Changing a minibinder against a Rhodobacterales DUF4325 protein

A methionine in a threonine-rich loop is the landmark of this site on the target, a DUF4325 domain-containing protein from Rhodobacterales. The starting design was a 74-residue minibinder that met the site with its second and third helices. Nobody measured binding here: all structures and outcomes came from computational prediction.

Target sequence: MLTIDLSKLTRHKVTMLTGHPRGLEARTMYALDAIDGADETAVIVAPVELDTITPSFVQGFLAASLRHLGEENLRRKYDVSHLPSFLQEDFETGLQRLLLHLRAKNKVVH

Starting binder: MNLENLSIEELKQFLAAFVDKLPDLRDEATYKKINEASSAMREVFKARGSSEKDKEEFRELSKFFVREIEAKGQ

Computed backbone of the complex, before any changes:
């Protein structure tokens, strides 16, 4: 089990994680491509100063993991259950945005 | 400034105007401005207290801010 500690991003000052490019940078910093390919899970923990994670950040952070693992395996791989409920909601909102994006690309409604 | 005396609706109006004036959201300086606004709102609500109502209002304001930022990035 690996730990993804978001305090490496916030550094006691950042209260909002936002922006797709910033999500991509975070993905690289934590080596999520390697984690996606490993047999281990990762727990996400957050510092007290983090109030918000935006859907754009989640997209940059997890879109490649969603494409590689699919929804079920992504949810098992990245454990958000130890986050405060408001950050769990933020991750869920971002993931739902990614899933809607995937459904629109597949055109299942048409 | 006197943000600490504003209602949640007035804070939403302030943040909407702030977002409208933001430059390109891909610019690093824009992220710093967003974080400064986020931190200012956190300080406003920190001064009001830690009741469940205060926490709910801060979260409501934060969700509103996110929606404004994300809409501008479209």
């Amino acid at each position: 089990m690996l730990t993804i500690d978001l305090s490496k991003l916030t550094r006691h000052k950042v209260t909002m994680l936002t922006g797709h490019p910033r999500g991509l940078e975070a993905r690289t910093m934590y080596a999520l491509d390697a984690i996606d390919g490993a047999d281990e899970t990762a727990v996400i923990v957050a510092p007290v100063e983090l109030d918000t994670i935006t859907p754009s950040f989640v997209q940059g952070f997890l879109a490649a993991s969603l494409r590689h693992l699919g929804e079920e395996n992504l949810r098992r791989k990245y454990d958000v259950s130890h986050l405060p409920s408001f950050l769990q909601e933020d991750f869920e909102t971002g993931l739902q945005r990614l899933l809607l994006h995937l459904r629109a690309k597949n055109k299942v409604v048409h | 400034m006197n943000l600490e005396n504003l209602s949640i609706e007035e804070l939403k109006q302030f943040l909407a105007a702030f977002v409208d004036k933001l430059p390109d959201l891909r610019d690093e300086a824009t992220y710093k401005k967003i974080n400064e606004a986020s931190s200012a709102m956190r300080e406003v609500f920190k001064a009001r207290g830690s009741s469940e109502k205060d926490k709910e209002e801060f979260r409501e304001l934060s969700k509103f801010f996110v929606r404004e930022i994300e809409a501008k990035g479209q």

Binder helix 2 ran along the target's K13 to R22 stretch and reached its D51, while helix 3 covered target M16, D51 and T54 to S56. Each step was made on the baseline, meaning the best design up to that point, and compared with it.

Step 1. D27S altered a binder loop residue with no lasting target contact, and S38H replaced a helix 2 serine that hydrogen-bonded to target T15 and rested against M16. The variant's predicted affinity was higher than the baseline's, so both changes were kept. H38 retained those contacts, lay against T15 and added a hydrogen bond to target T52, while S27 stayed clear. The larger polar ring plausibly helped by bridging two target loops, though it was not tested alone.

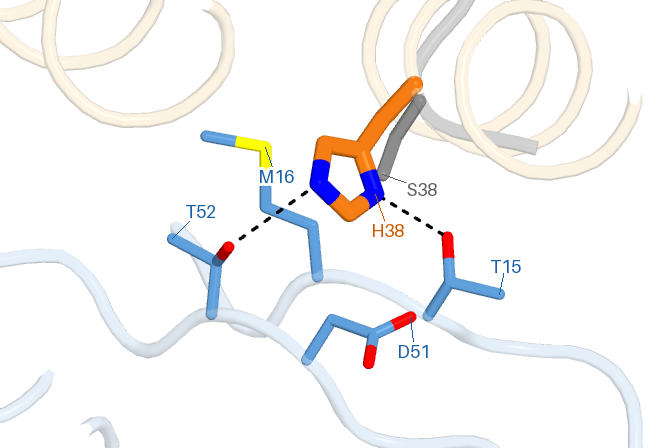
S38H near target T15, M16, D51 and T52, with the old side chain gray, the new one orange and target residues blue. Dashes in these pictures mark polar contacts in a single prediction; the discussion ignores those that don't recur across predictions.

Step 2. N35W, H38L and V66T came together. Binder N35 had touched target V14 and hydrogen-bonded to T15 and the M16 backbone, H38 had bonded to T15 and T52, and V66 had sat against T54 and P55. This binder was predicted to underperform the baseline badly and was dropped. It had no reliable placement on the target, so the cause is uncertain, but leucine could not have supplied histidine's side-chain hydrogen bonds.

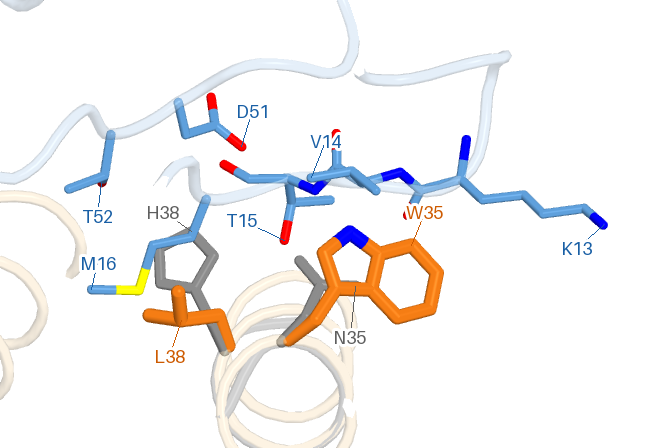
N35W and H38L, laid onto the earlier design's pose, with target K13 to M16, D51 and T52.

Step 3. E28D, N35E and F45Y all fell in helix 2. Binder E28 had formed a salt bridge with target R22, near the like-charged E25; N35 had contacted target V14 to M16; F45 had no regular partner. With these applied, modelled binding strengthened, and all three entered the baseline. D28 kept the salt bridge and added a backbone hydrogen bond to R22. E35 traded the asparagine's hydrogen bonds for its own salt bridge to R22, and Y45 remained out of contact. Flanking the arginine with acids was a likely source of the gain.

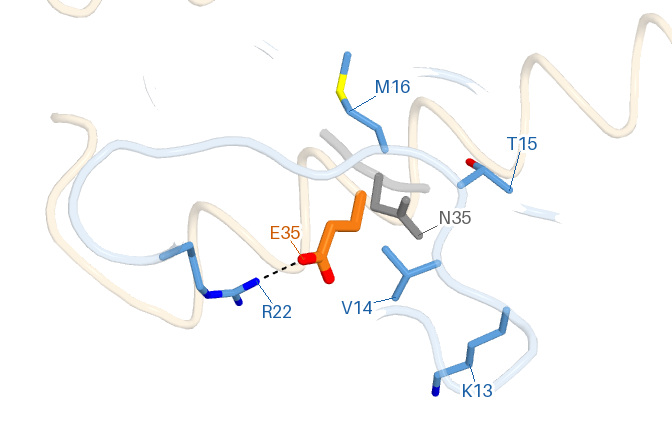
N35E with target K13 to M16 and R22.

Step 4. E35W replaced the binder glutamate touching target V14 and R22, and S39T altered a serine hydrogen-bonded to target T15 and the K13 backbone. The pair was predicted to reduce affinity sharply and was discarded. No trustworthy complex emerged. Tryptophan removed a charge partner for R22, and threonine's extra methyl may have crowded the target loop.

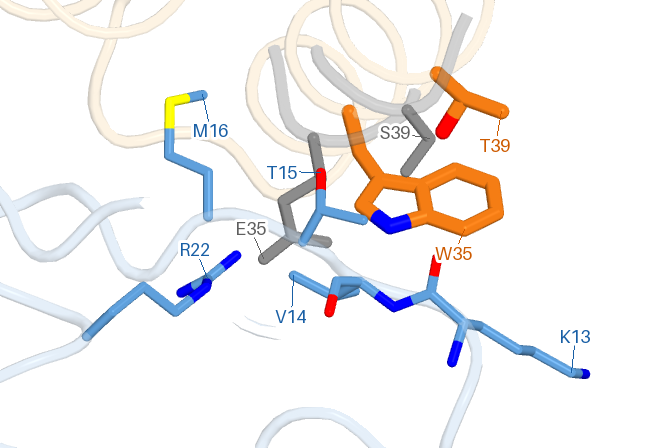
E35W and S39T with target K13 to M16 and R22.

Step 5. The changes were H38L and I69Y. Binder H38 had bonded to target T15 and lain against M16 and D51, while I69, in helix 3, had touched M16. The computed hold on the target was much looser, so the baseline stood. The binder's position was unresolved. As in step 2, leucine took a polar ring away from polar neighbors, though the bulky tyrosine could also have been responsible.

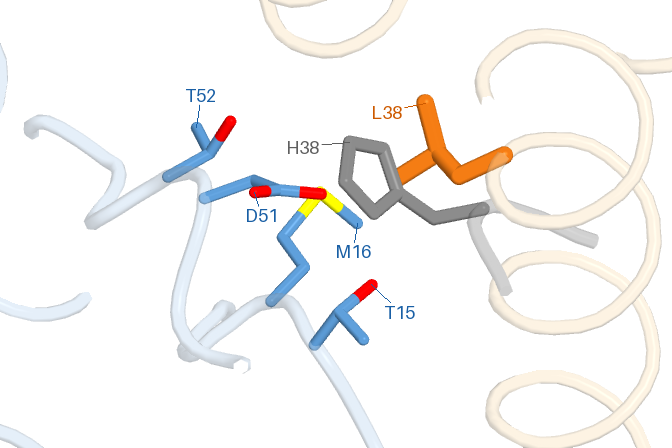
H38L with target T15, M16, D51 and T52.

Step 6. V66N and E70W altered helix 3. Binder V66 had rested on target T54, and E70 had lain over P55, hydrogen-bonded to S56 and paired with R97. Predicted affinity came out far below the baseline's, and neither change was kept. There was no dependable pose to inspect, but a large aromatic seemed a poor substitute for a carboxylate that accepted hydrogen bonds.

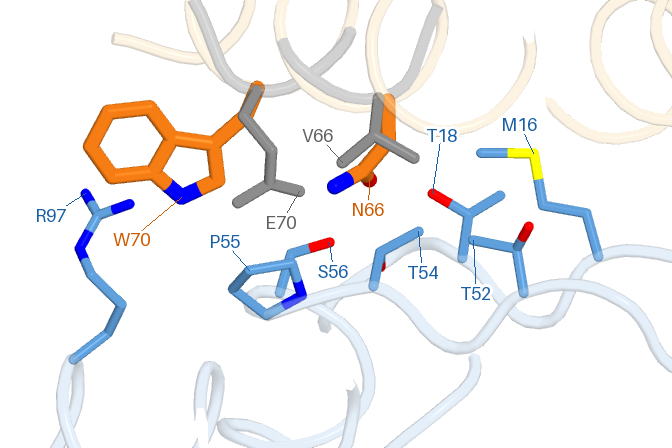
E70W and V66N with target M16, T18, T52, T54, P55, S56 and R97.

Step 7. I69K put a charge where the binder had touched target M16, and E70D shortened the acid that reached target S56 and R97. This binder was expected to fall well short of the baseline and was set aside. Its docking was uncertain. Aspartate may have lacked the reach despite having the same charge, or lysine may have suited the nonpolar methionine poorly.

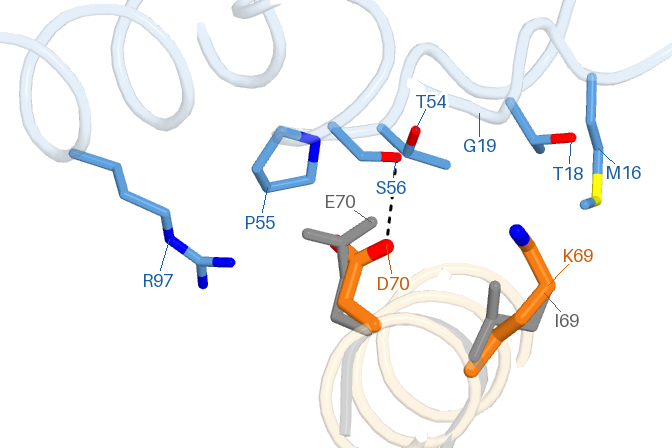
E70D and I69K with target M16, T18, G19, T54, P55, S56 and R97.

Step 8. S39P replaced the binder serine bonded to target K13 and T15, and Q74N shortened the last residue, which had only grazed target R97. With both applied, predicted binding weakened greatly, leaving the baseline unchanged. No convincing arrangement was found. Proline was the likelier culprit, since it lacks both a hydroxyl and a backbone NH and tends to disrupt helices.

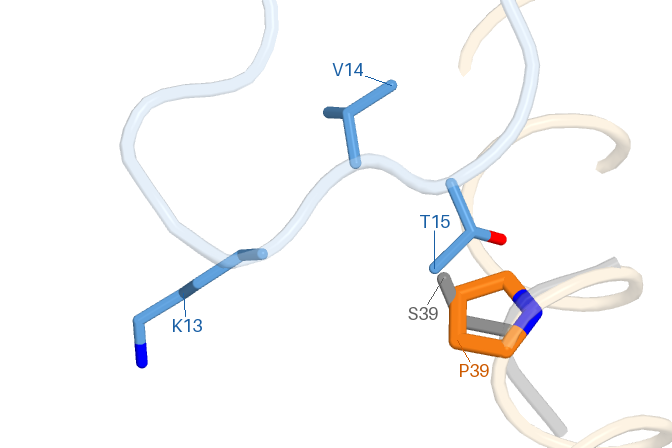
S39P with target K13, V14 and T15.

Step 9. Y31Q removed a binder ring spread across target T18, G19, P21 and R22, and H38R replaced the histidine beside target T15, M16 and D51. Together they were predicted to cut affinity severely and were rejected. The model could not settle on a binding mode. Glutamine probably covered less of the surface, and arginine may have been too long for the histidine's spot, even with an acid nearby.

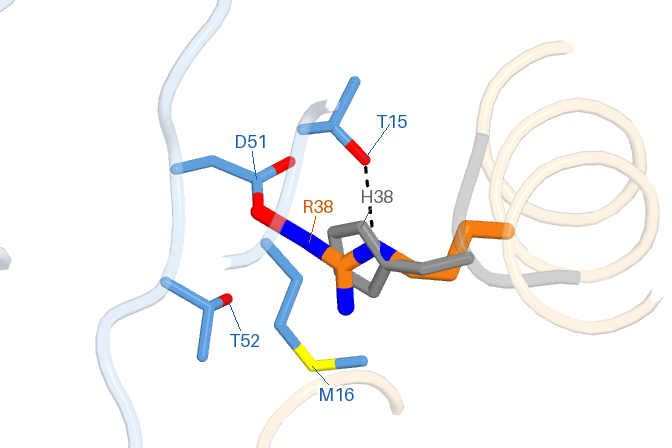
H38R with target T15, M16, D51 and T52.

Step 10. D28Q neutralized a binder acid paired with target R22 and close to E25, and I34L reshaped a side chain touching target T18. The modelled hold was about as tight as before, and the baseline was retained. Q28 hydrogen-bonded to both R22 and E25, while L34 still met T18. The new bonds and relief from repulsion by E25 may have offset the lost salt bridge.

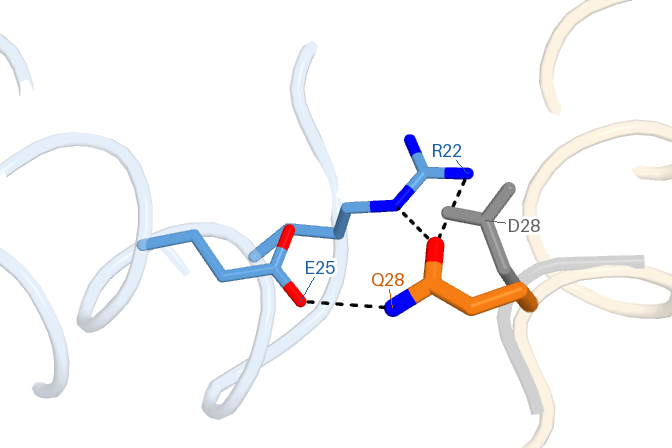
D28Q with target R22 and E25.

Step 11. D28S and V66A shrank the binder residues facing target R22 and T54, respectively. The variant's computed affinity was much lower than the baseline's, and it went no further. S28 bonded to target E25 but left R22, A66 only skimmed target M16, T52 and T54, and binder I69 lost M16. Unlike glutamine, serine was apparently too short to engage R22, and alanine may have left a gap under helix 3.

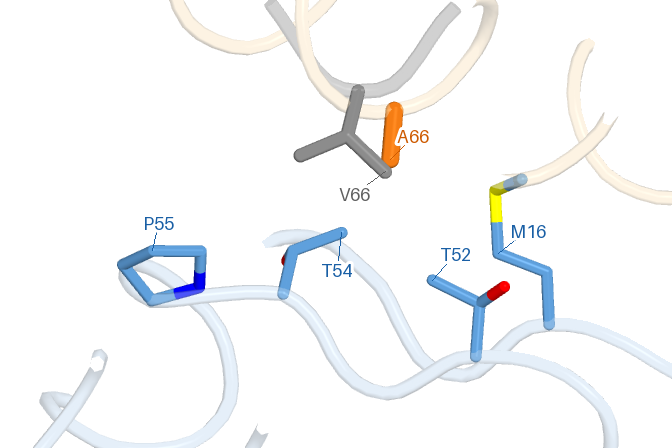
V66A with target M16, T52, T54 and P55.

Step 12. D28E, S39E and R42F were combined. Binder D28 had paired with target R22, and S39 had bonded to K13 and T15. R42 had touched target T15 and E49, bonded to the V48 backbone and formed a salt bridge with D51. This binder was predicted to underperform the baseline and was not adopted. E28 kept its salt bridge and E39 made one with target K13, but F42 touched only T15. That new ion pair, along with new helix 3 contacts, seemingly could not repay the lost serine and arginine interactions.

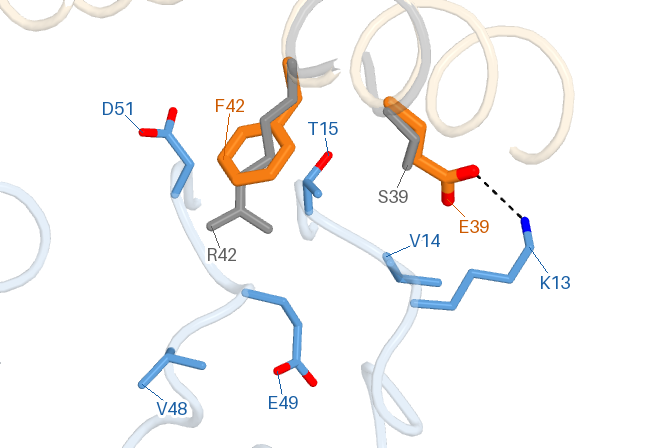
R42F and S39E with target K13 to T15, V48, E49 and D51.

Step 13. K32Y replaced a binder lysine that had brushed target R22, and I34A trimmed the isoleucine resting on target T18. With these in place, expected binding weakened substantially, and the baseline stayed. Y32 settled against R22, but binder D28 lost its bonds to that arginine, and A34 hardly reached target M16 or T18. The tyrosine may have displaced a useful pairing while alanine gave up nonpolar contact.

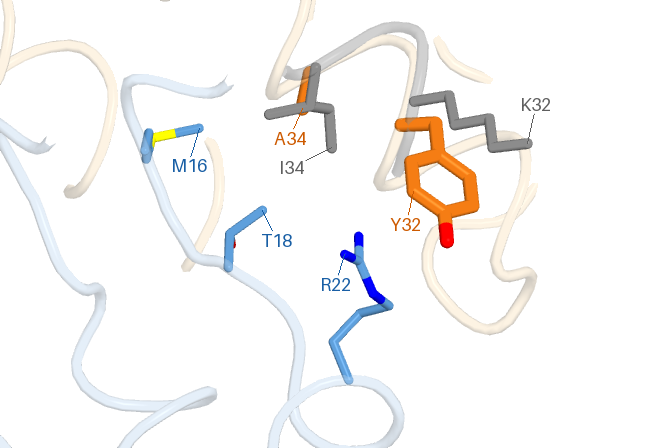
I34A and K32Y with target M16, T18 and R22.

Step 14. R42Y replaced the binder arginine engaging target T15, V48, E49 and D51, and F65V shrank a ring lying against target M16. The pair was predicted to lower affinity by a wide margin and was abandoned. Y42 touched T15 and D51 without a salt bridge, and both V65 and binder I69 were out of contact with M16. Uncovering the methionine probably compounded the loss of charge pairing.

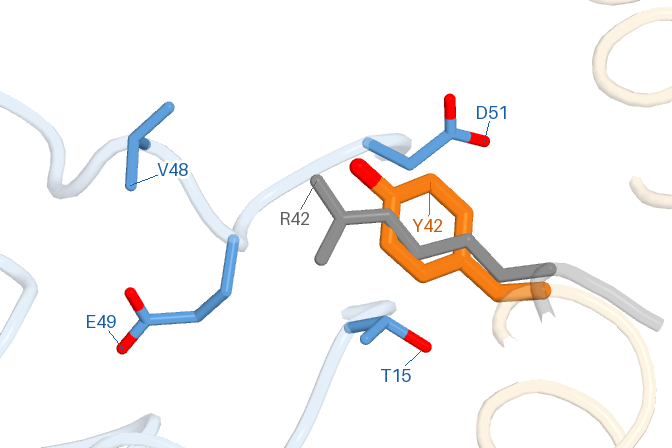
R42Y with target T15, V48, E49 and D51.

Step 15. The changes were Y31W, enlarging the binder ring over target T18, G19, P21 and R22, and F65Q, making a partner of target M16 polar. The predicted grip was far looser, so neither was carried forward. No credible pose was available to explain it. Glutamine may have covered the methionine poorly, or tryptophan may not have fitted the tyrosine's footprint.

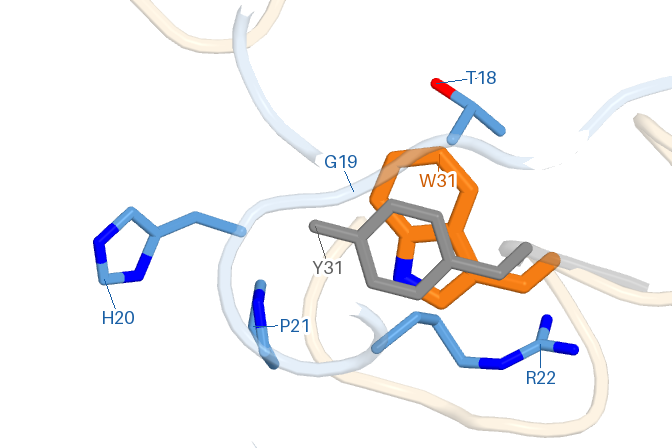
Y31W with target T18 to R22.

Step 16. E70I replaced the binder acid contacting target P55, S56 and R97, and Q74E charged the terminal residue at the fringe of R97. Modelled affinity was far lower than the baseline's, and the variant was discarded. I70 kept only the P55 contact, and binder I69 lost target M16. E74 picked up a hydrogen bond to S56, but an acid at the chain's end apparently could not stand in for one held in the helix.

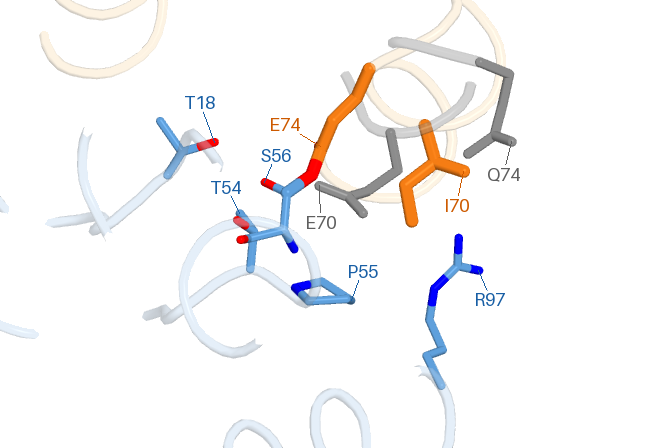
E70I and Q74E with target T18, T54, P55, S56 and R97.

Step 17. L25K altered a binder loop residue with no persistent target contact, and I69V shortened the isoleucine against target M16. This binder was predicted to outbind the baseline, and both changes were kept. K25 made no steady contact and V69 only grazed target M16 and T18, but binder I34 now met M16, and H38 and V66 both lay against target T52. The smaller residue may have let the helices seat differently, though the contacts did not reveal which change mattered.

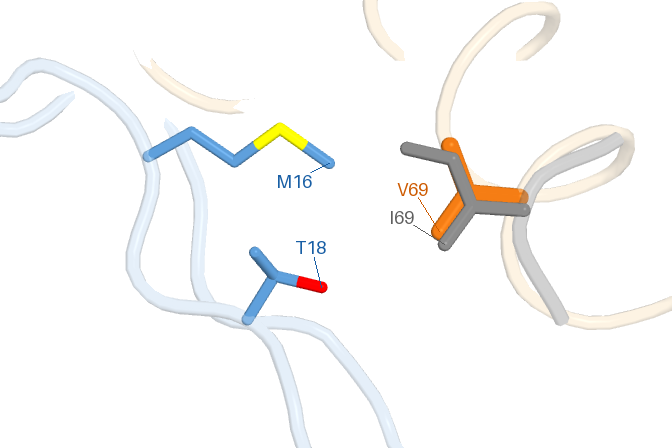
I69V with target M16 and T18.

That last variant was the best overall, with a confidently modelled interface and far better predicted binding than the start. It carried L25K, D27S, E28D, N35E, S38H, F45Y and I69V.

Final binder: MNLENLSIEELKQFLAAFVDKLPDKRSDATYKKIEEAHSAMREVYKARGSSEKDKEEFRELSKFFVREVEAKGQ

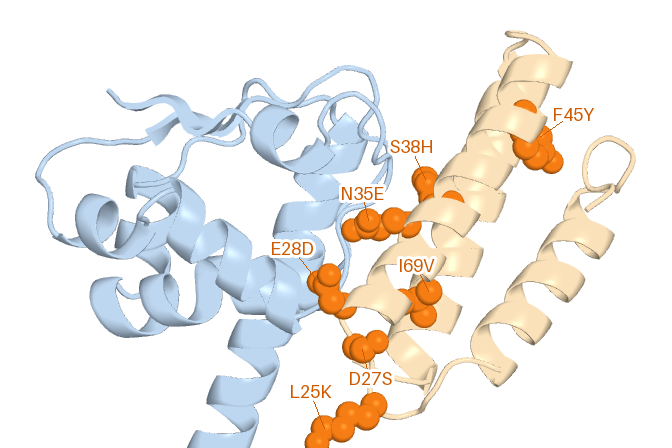
The final complex, with the target pale blue, the binder pale orange and side chains that differ from the start as orange spheres.

Since every step bundled changes, the preferences at individual positions remained inferences. On helix 2, the predictions favored acids at binder positions 28 and 35 around target R22, although glutamine was tolerated at 28. They also favored Y31 across target T18 to R22, H38 between target T15 and T52, a small hydroxyl at 39 for the K13 to T15 stretch, and R42 against target D51.

Around target M16 and T54, they favored nonpolar side chains of suitable size: isoleucine or leucine at binder position 34, phenylalanine at 65, and valine at 66 and 69. Binder F58 and R59 sat by target D51 but were never varied. At 70, full-length glutamate was preferred, ending up hydrogen-bonded to target T54 and S56.

The variants predicted to bind worse suggested avoiding tryptophan at binder positions 31, 35 and 70, leucine or arginine at 38, proline at 39, aromatics at 42, alanine at 34 or 66, and smaller or polar replacements for F65.